# Shaping a Nanobody Against a Single-Stranded DNA-Binding Protein

The target is a single-stranded DNA-binding protein from Cellulosilyticum. The site is a stretch of beta strands and adjoining loops, where aromatic side chains lie among polar and charged ones.

Target sequence: MNQVNLMGNVTRDLELKESATHHKYVQFVLAVNPIGSKDRSADFINMVAFGTQAERLSSYVQKGTKLAVSGHLASESYVNKDGAQRTSTNVVIETFELVGKNKSKVKEEAVEA

Starting nanobody: QVQLQESGGGLVQAGGSLRLSCAASGSTYGIGFRGWYRQAPGKQRELVAVIMLGVTEYADSVKGRFTISRDNAKNTVYLQMDSLRPEDTAVYYCNAETMGDSPRAYWGQGTQVTVSS

The predicted pose of the binder on its target:
Amino acid sequence: MNQVNLMGNVTRDLELKESATHHKYVQFVLAVNPIGSKDRSADFINMVAFGTQAERLSSYVQKGTKLAVSGHLASESYVNKDGAQRTSTNVVIETFELVGKNKSKVKEEAVEA
Amino acid sequence: QVQLQESGGGLVQAGGSLRLSCAASGSTYGIGFRGWYRQAPGKQRELVAVIMLGVTEYADSVKGRFTISRDNAKNTVYLQMDSLRPEDTAVYYCNAETMGDSPRAYWGQGTQVTVSS
Repeated sequence: MNQVNLMGNVTRDLELKESATHHKYVQFVLAVNPIGSKDRSADFINMVAFGTQAERLSSYVQKGTKLAVSGHLASESYVNKDGAQRTSTNVVIETFELVGKNKSKVKEEAVEA
Repeated sequence: QVQLQESGGGLVQAGGSLRLSCAASGSTYGIGFRGWYRQAPGKQRELVAVIMLGVTEYADSVKGRFTISRDNAKNTVYLQMDSLRPEDTAVYYCNAETMGDSPRAYWGQGTQVTVSS
């Protein structure tokens, strides 16, 4: 089982990007406060989304937007510009919800998933 | 730079199955997309399936019959093709594409799949 649930704030505006054959995606960083610890600074979690979710994120999300995210971890090994081998880990977004803005429509009591 | 090698093509009767493999060697830096495309004679190359860090998408013509998957330990991507039809006859190419500001695509040499009636 590989499942991640996170809530946090987007740290910068998103840019919808395309691969060489036009697969759509976004990459960004989510600032997440550790549960149960008010003394710690946020954890910064690498996020990626593809296709329809990338389009939706780029349309609804800006710097500071609070997201609730469900997805999975993806880990890739690579060689950086200097020739050193590195590993990067991303949360791949499967679903998301906006939290606390006009999109939440607090009076509507959004249906629970 | 990444190098891709397809295998598993061949001749199969309609209704049969094949599994294609695409092994990647060399640098995989920035690769976020692994996919299969196909090209029939006289037609343009078309997307069959893509896997993007565990997220999959399929062409409508193959949904429910083809499955893309990845074995990270072998750095190999598979295309399981079930319920094959004569119209699936084509050269199948695997591909790998980068994320980032200078997008690149890498392609294998292709493997022939022929589905007879």

All structures and binding effects here are computed, and only experiments could confirm them. Residues are numbered sequentially along each chain, and those not labelled as the target's belong to the nanobody, whose binding loops are CDR1, CDR2 and CDR3. Each variant is built on and compared with the template, the best design so far.

## Around target Thr21, Tyr25 and Tyr78

Q: Glu97 in CDR3 hydrogen-bonds to target Ser19 and Thr21, and to the target backbone at Ala20 and Thr21. Is Glu97 to Asp worth synthesizing for tighter binding?

A: Probably not; predicted binding looks unchanged. Asp keeps all these bonds except the one to target Ala20, so a shorter acid seems sufficient.

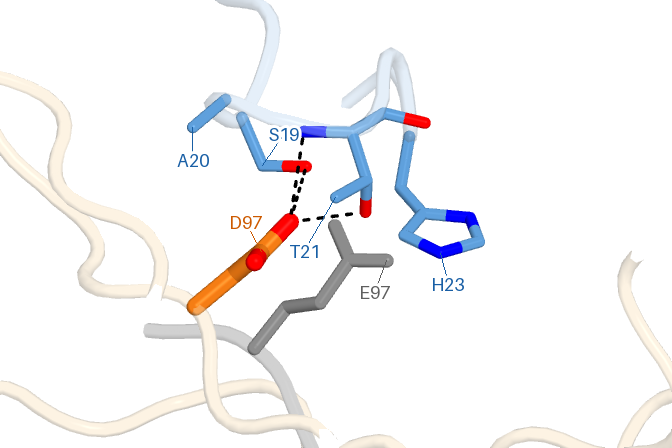
Glu97 to Asp, with the old side chain gray, the new one orange, and target Ser19, Ala20, Thr21 and His23 blue. Throughout, dashed lines are the polar contacts of just the one model drawn; the discussion ignores those that don't recur across predictions.

Q: Phe33 in CDR1 lies against target Ser19, His23, Tyr25 and Phe50, while Val50 in CDR2 touches target His23. What do Phe33 to Gln and Val50 to His together do to the strength of the complex?

A: They are predicted to weaken it greatly. Gln33 trades the ring's packing for a hydrogen bond to target Thr21. His50 still meets target His23, but framework Tyr37 and Leu47 lose their contacts with it. Removing a ring from an aromatic patch is a plausible cause, though His50 may share the blame.

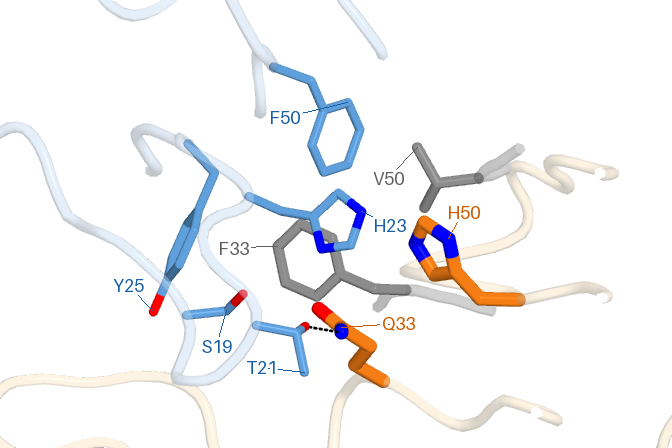
Phe33 to Gln and Val50 to His, with target Thr21, His23, Tyr25 and Phe50.

Q: Tyr29 in CDR1 rests on target Tyr78. Would Tyr29 to His be expected to raise or lower binding relative to the template?

A: Neither; computed binding stays about level. His rests on the same tyrosine, so the smaller ring apparently does a similar job.

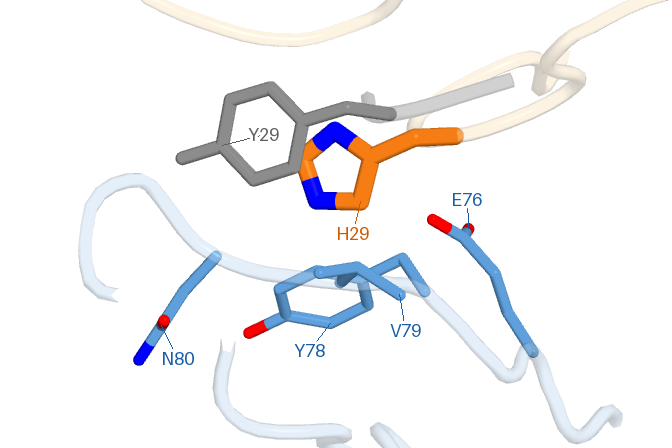
Tyr29 to His, with target Tyr78, Val79 and Asn80.

Q: Gly100 in CDR3 hydrogen-bonds through its backbone to target Tyr25. Where does Gly100 to Glu belong: stronger binder, weaker binder or no change?

A: No change is predicted. The backbone bond needs no particular side chain and survives, while the acid finds no new partner.

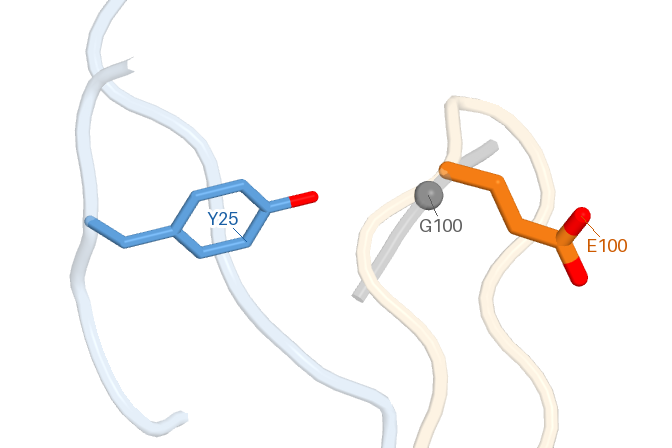
Gly100 to Glu, with target Tyr25.

Q: Phe33 spans target Ser19, His23, Tyr25 and Phe50. Does Phe33 to Val gain or lose affinity?

A: It loses predicted affinity. Val only grazes target Ser19 and His23 and no longer reaches the other two rings. Being hydrophobic seems insufficient here without a side chain large enough to cover the patch.

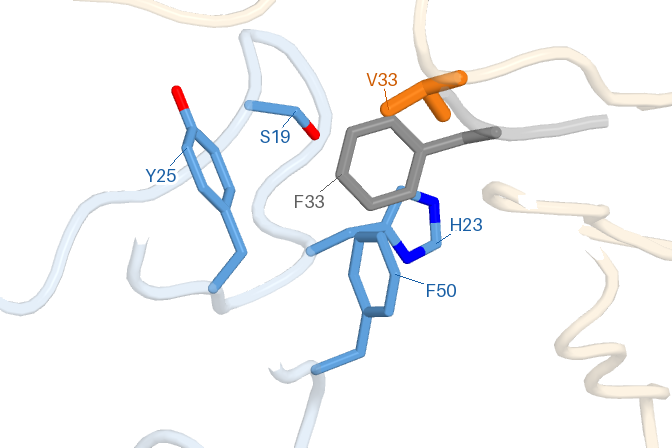
Phe33 to Val, with target Ser19, His23, Tyr25 and Phe50.

## The strands around target Phe50 and their margins

Q: Leu53 in CDR2 sits against target Phe50 and Glu76, and its backbone bonds to target His72. Is Leu53 to Ile worth making for tighter binding?

A: Yes, likely; binding is predicted to improve, and this variant becomes the template. Ile keeps both packing partners and adds target Val48 and Asn90, while the backbone bond to target His72 passes to Gly54. Branching closer to the backbone may fit this strand surface better than leucine's shape does.

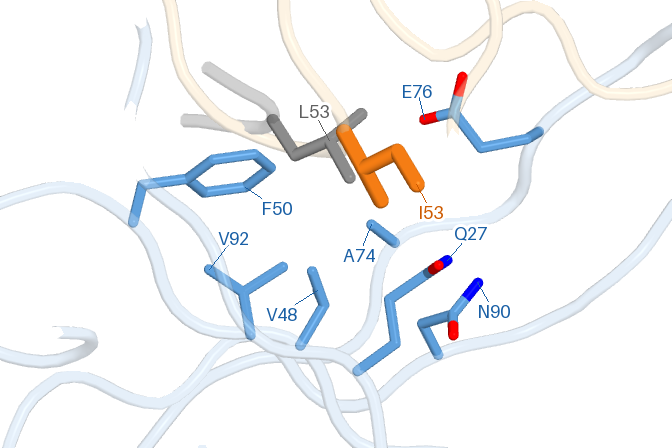
Leu53 to Ile, with target Val48, Phe50, Glu76 and Asn90.

Q: Thr28 in CDR1 bonds to the backbone of target Val79 through both its side chain and its backbone, and Phe33 covers the aromatic patch. What do Thr28 to Ile and Phe33 to Tyr do to the complex?

A: They weaken it sharply in the model. Tyr33 keeps the ring's contacts, but Ile28 merely brushes target Tyr78, and residues 27 to 29 lose their hydrogen bonds to target Val79. That loss could explain the result, although a cost from tyrosine's hydroxyl cannot be excluded.

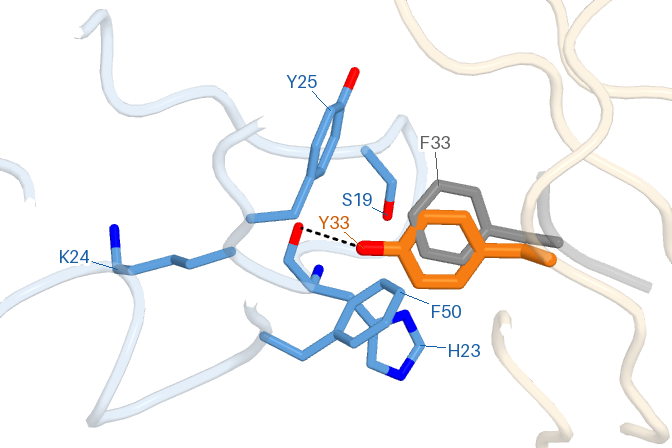
Phe33 to Tyr, with target Ser19, His23, Tyr25 and Phe50.

Q: In CDR2, Met52 touches target His23 and Phe50, and Ile53 touches target Val48, Phe50, Glu76 and Asn90. Would Met52 to Ile with Ile53 to Met raise or lower binding?

A: Neither, by prediction. Ile52 retains target Phe50, while Met53 meets target Phe50, Ala74, Glu76 and Val92 and takes back the backbone bond to target His72. One hydrophobic arrangement seems to stand in for another, and the template stays as it is.

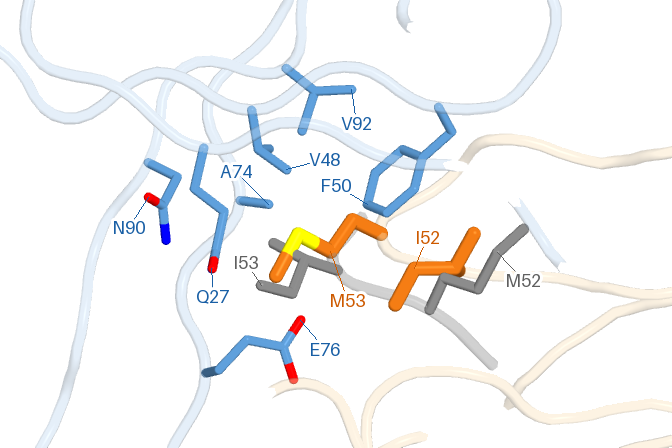
Met52 to Ile and Ile53 to Met, with target Phe50, Ala74, Glu76 and Val92.

Q: Gly100 offers its backbone to target Tyr25. Does Gly100 to Leu count as stronger, weaker or unchanged?

A: Unchanged, as modelled. The hydrogen bond gives way to a glancing contact with the same tyrosine, suggesting that this bond contributes little.

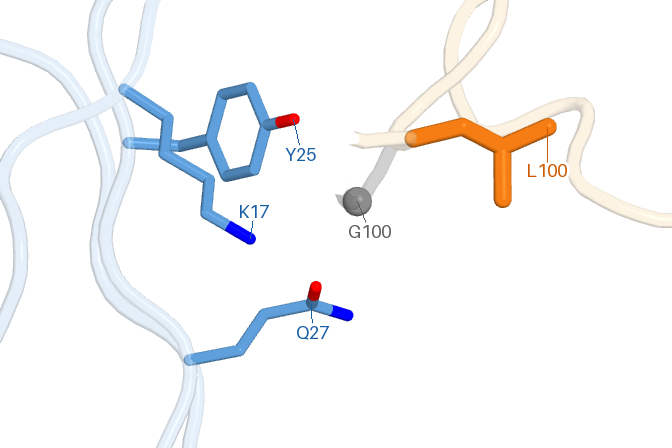
Gly100 to Leu, with target Lys17, Tyr25 and Gln27.

Q: In CDR2, the Gly54 backbone bonds to target His72, and Val55 leans on target Phe50. Does Gly54 to Leu with Val55 to Thr gain or lose affinity?

A: It loses a great deal of predicted affinity. Leu54 presses against target His72 and Ala74 without the hydrogen bond, and Thr55 only skims target Phe50, His72 and Val92. Bulk at 54, polarity at 55 or both may unseat the loop.

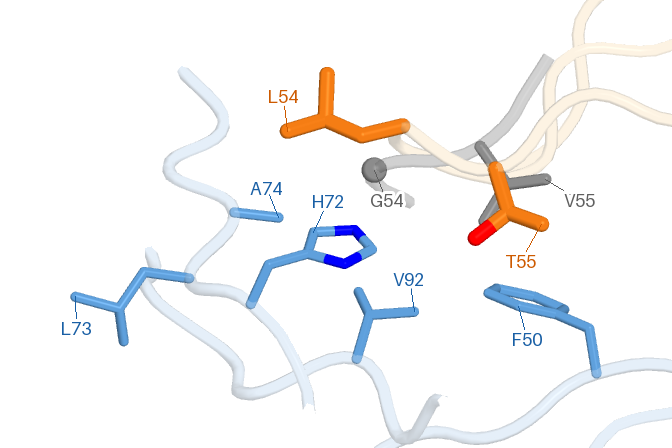
Gly54 to Leu and Val55 to Thr, with target Phe50, His72, Ala74 and Val92.

Q: Asp101 in CDR3 forms a salt bridge with target Lys17 but lies near the like charge of target Glu15. Is Asp101 to Glu worth synthesizing?

A: Probably not; expected binding is about the same. Glu scarcely contacts target Lys17 and is no longer close to target Glu15, so lost attraction and relieved repulsion may cancel.

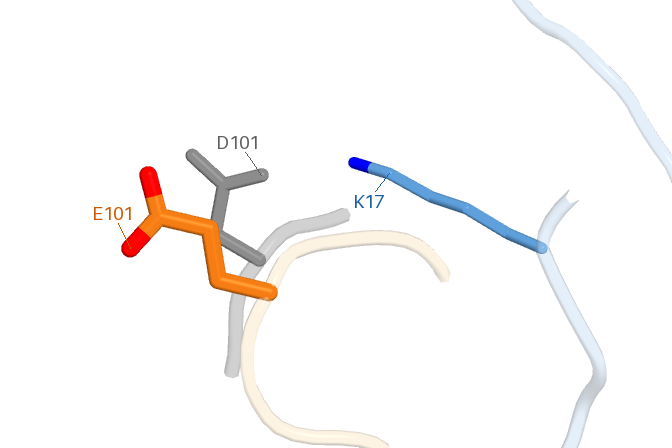
Asp101 to Glu, with target Lys17.

Q: Gly54 holds target His72 through a backbone hydrogen bond. What does Gly54 to Pro do to the strength of the complex?

A: It weakens the modelled complex severely. The bond disappears, and neighbouring Ile53 comes away from target Val48 and Phe50. Proline lacks an amide hydrogen and restricts backbone angles, either of which could disturb this loop.

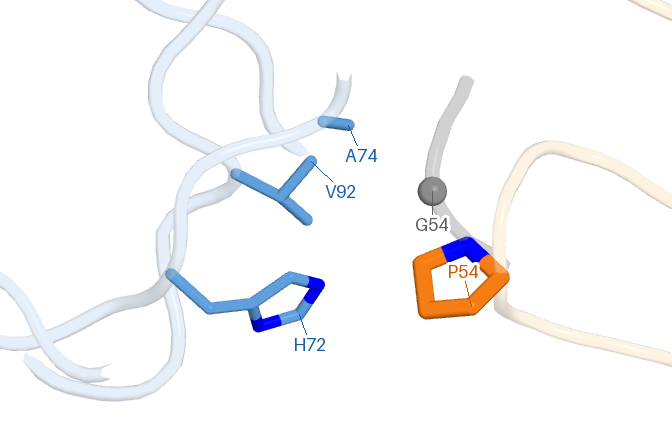
Gly54 to Pro, with target His72, Ala74 and Val92.

Q: Ser27 in CDR1 bonds to the backbone of target Val79 and touches target Lys81, while Gly54 bonds to target His72. Would Ser27 to Gly with Gly54 to Ala raise or lower binding?

A: Lower it, according to the prediction. Gly27 has no lasting contact with the target, and Ala54 makes only faint contact with target His72 and Ala74. Each position gives up a hydrogen bond, so either could be responsible.

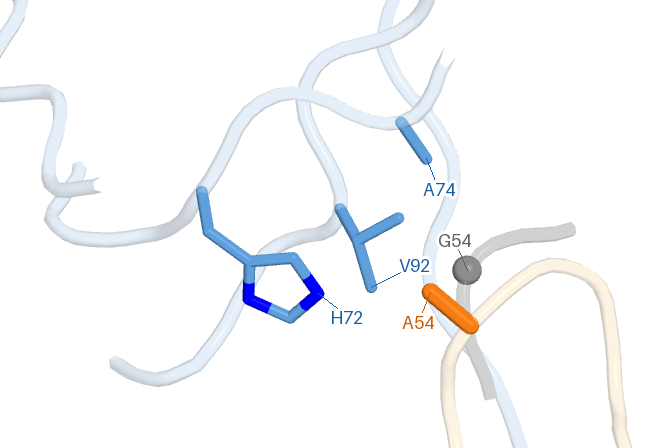
Gly54 to Ala, with target His72, Ala74 and Val92.

Q: Val50 touches target His23, and the Gly100 backbone bonds to target Tyr25. Is Val50 to Thr with Gly100 to Asp stronger, weaker or unchanged?

A: Predicted binding is essentially unchanged. Both contacts persist, probably because Thr resembles Val in shape and position 100 makes little use of its side chain.

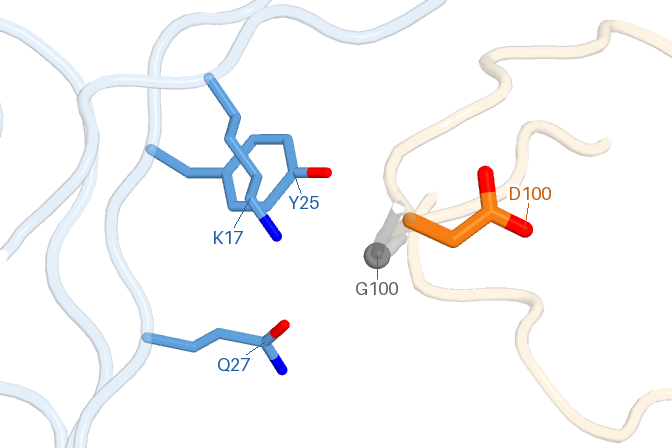
Gly100 to Asp, with target Lys17, Tyr25 and Gln27.

Q: Ile53 nestles among target Val48, Phe50, Glu76 and Asn90. Does Ile53 to Asn gain or lose affinity?

A: It is expected to lose affinity. Asn contacts target Phe50, Ala74 and Val92 and takes over the backbone bond to target His72, while Val55 leaves target Phe50. A polar amide probably suits this largely hydrophobic surface less well than Leu, Ile or Met.

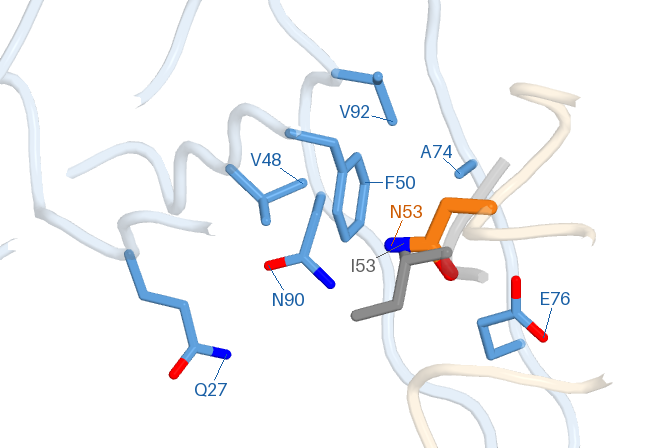
Ile53 to Asn, with target Val48, Phe50, Ala74 and Val92.

## Polar contacts near target Val79, Thr21 and His72

Q: Tyr29 rests on target Tyr78 and pairs backbones with target Val79, while Glu97 bonds to target Ser19, Ala20 and Thr21. Is Tyr29 to Glu with Glu97 to Asp worth making?

A: Yes, likely; predicted binding improves, and both substitutions enter the template. Glu29 keeps the old contacts, touches target Asn80 and hydrogen-bonds to the backbone of target Lys81. Asp97 holds target Ser19 and Thr21. Asp97 alone is neutral on the starting design, which hints that the new bond from Glu29 helps, but Glu29 is not tested separately.

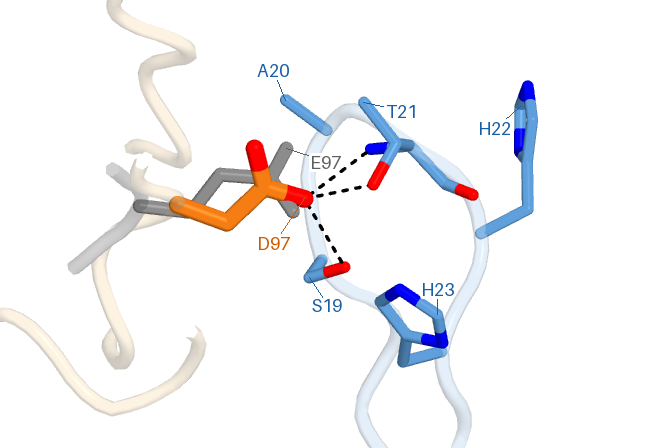
Glu97 to Asp, with target Ser19, Ala20 and Thr21.

Q: Asp97 now hydrogen-bonds to target Ser19 and Thr21. What does Asp97 to Tyr do to the complex?

A: It is predicted to weaken it drastically. The nanobody can no longer be placed reliably, so its new contacts are unknown. A bulky ring presumably cannot fit where a compact carboxylate accepts bonds from hydroxyls and backbone.

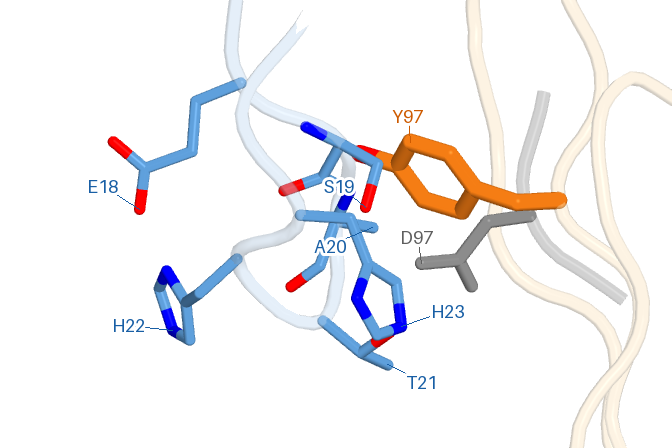
Asp97 to Tyr, laid onto the template's pose, with target Ser19, Ala20 and Thr21.

Q: The Gly54 backbone bonds to target His72, and Pro103 in CDR3 lies against target Ser19 and Ala20. Would Gly54 to Ser with Pro103 to Val raise or lower binding?

A: Neither; computed binding is similar, and the template is kept. Ser54 bonds to target His72 through its side chain, and Val103 retains target Ala20. Elsewhere, Met52 reaches target His23 and the Gly100 backbone bonds to target Lys17. Serine may be tolerated because it preserves a link that Ala, Leu and Pro all lose.

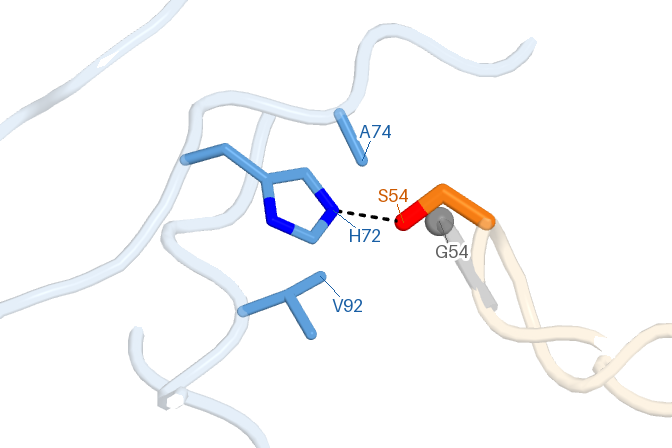
Gly54 to Ser, with target His72, Ala74 and Val92.

## The whole interface

The best design carries Tyr29 to Glu, Leu53 to Ile and Glu97 to Asp. It is predicted to bind far better than the starting nanobody, and its interface is modelled with confidence.

Final sequence: QVQLQESGGGLVQAGGSLRLSCAASGSTEGIGFRGWYRQAPGKQRELVAVIMIGVTEYADSVKGRFTISRDNAKNTVYLQMDSLRPEDTAVYYCNADTMGDSPRAYWGQGTQVTVSS

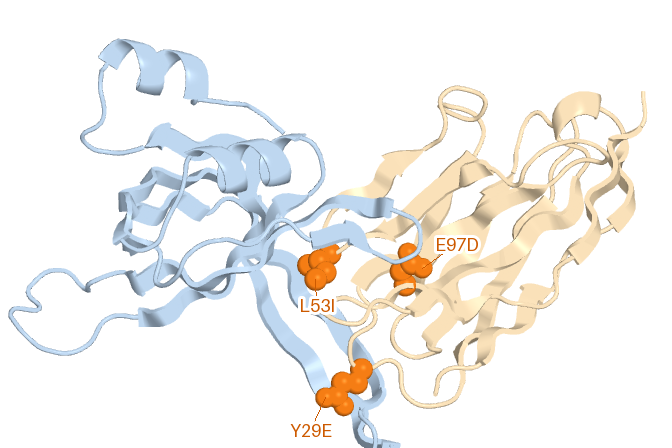
The final complex, with the target pale blue, the nanobody pale orange and the side chains that differ from the start as orange spheres.

The predictions favor a hydrophobic centre around target Phe50, with a broad ring such as Phe33 and a nonpolar residue such as Ile53, flanked by Met52 and Val55. Beside it, they favor a small residue at 54, Gly or perhaps Ser, that can hydrogen-bond to target His72.

At the edges, they favor an acid at 97 facing target Ser19 and Thr21, and a CDR1 that bonds to the target backbone at Val79 and Lys81, as Ser27, Thr28 and Glu29 do between them. Positions 100 and 101 accept the substitutions tried without predicted gain.

The predictions argue against shrinking Phe33, making position 53 polar, or placing Pro at 54 or Tyr at 97. Less certainly, because the evidence comes from paired substitutions, they also discourage nonpolar side chains at 54 and removing the hydroxyls at 27 and 28.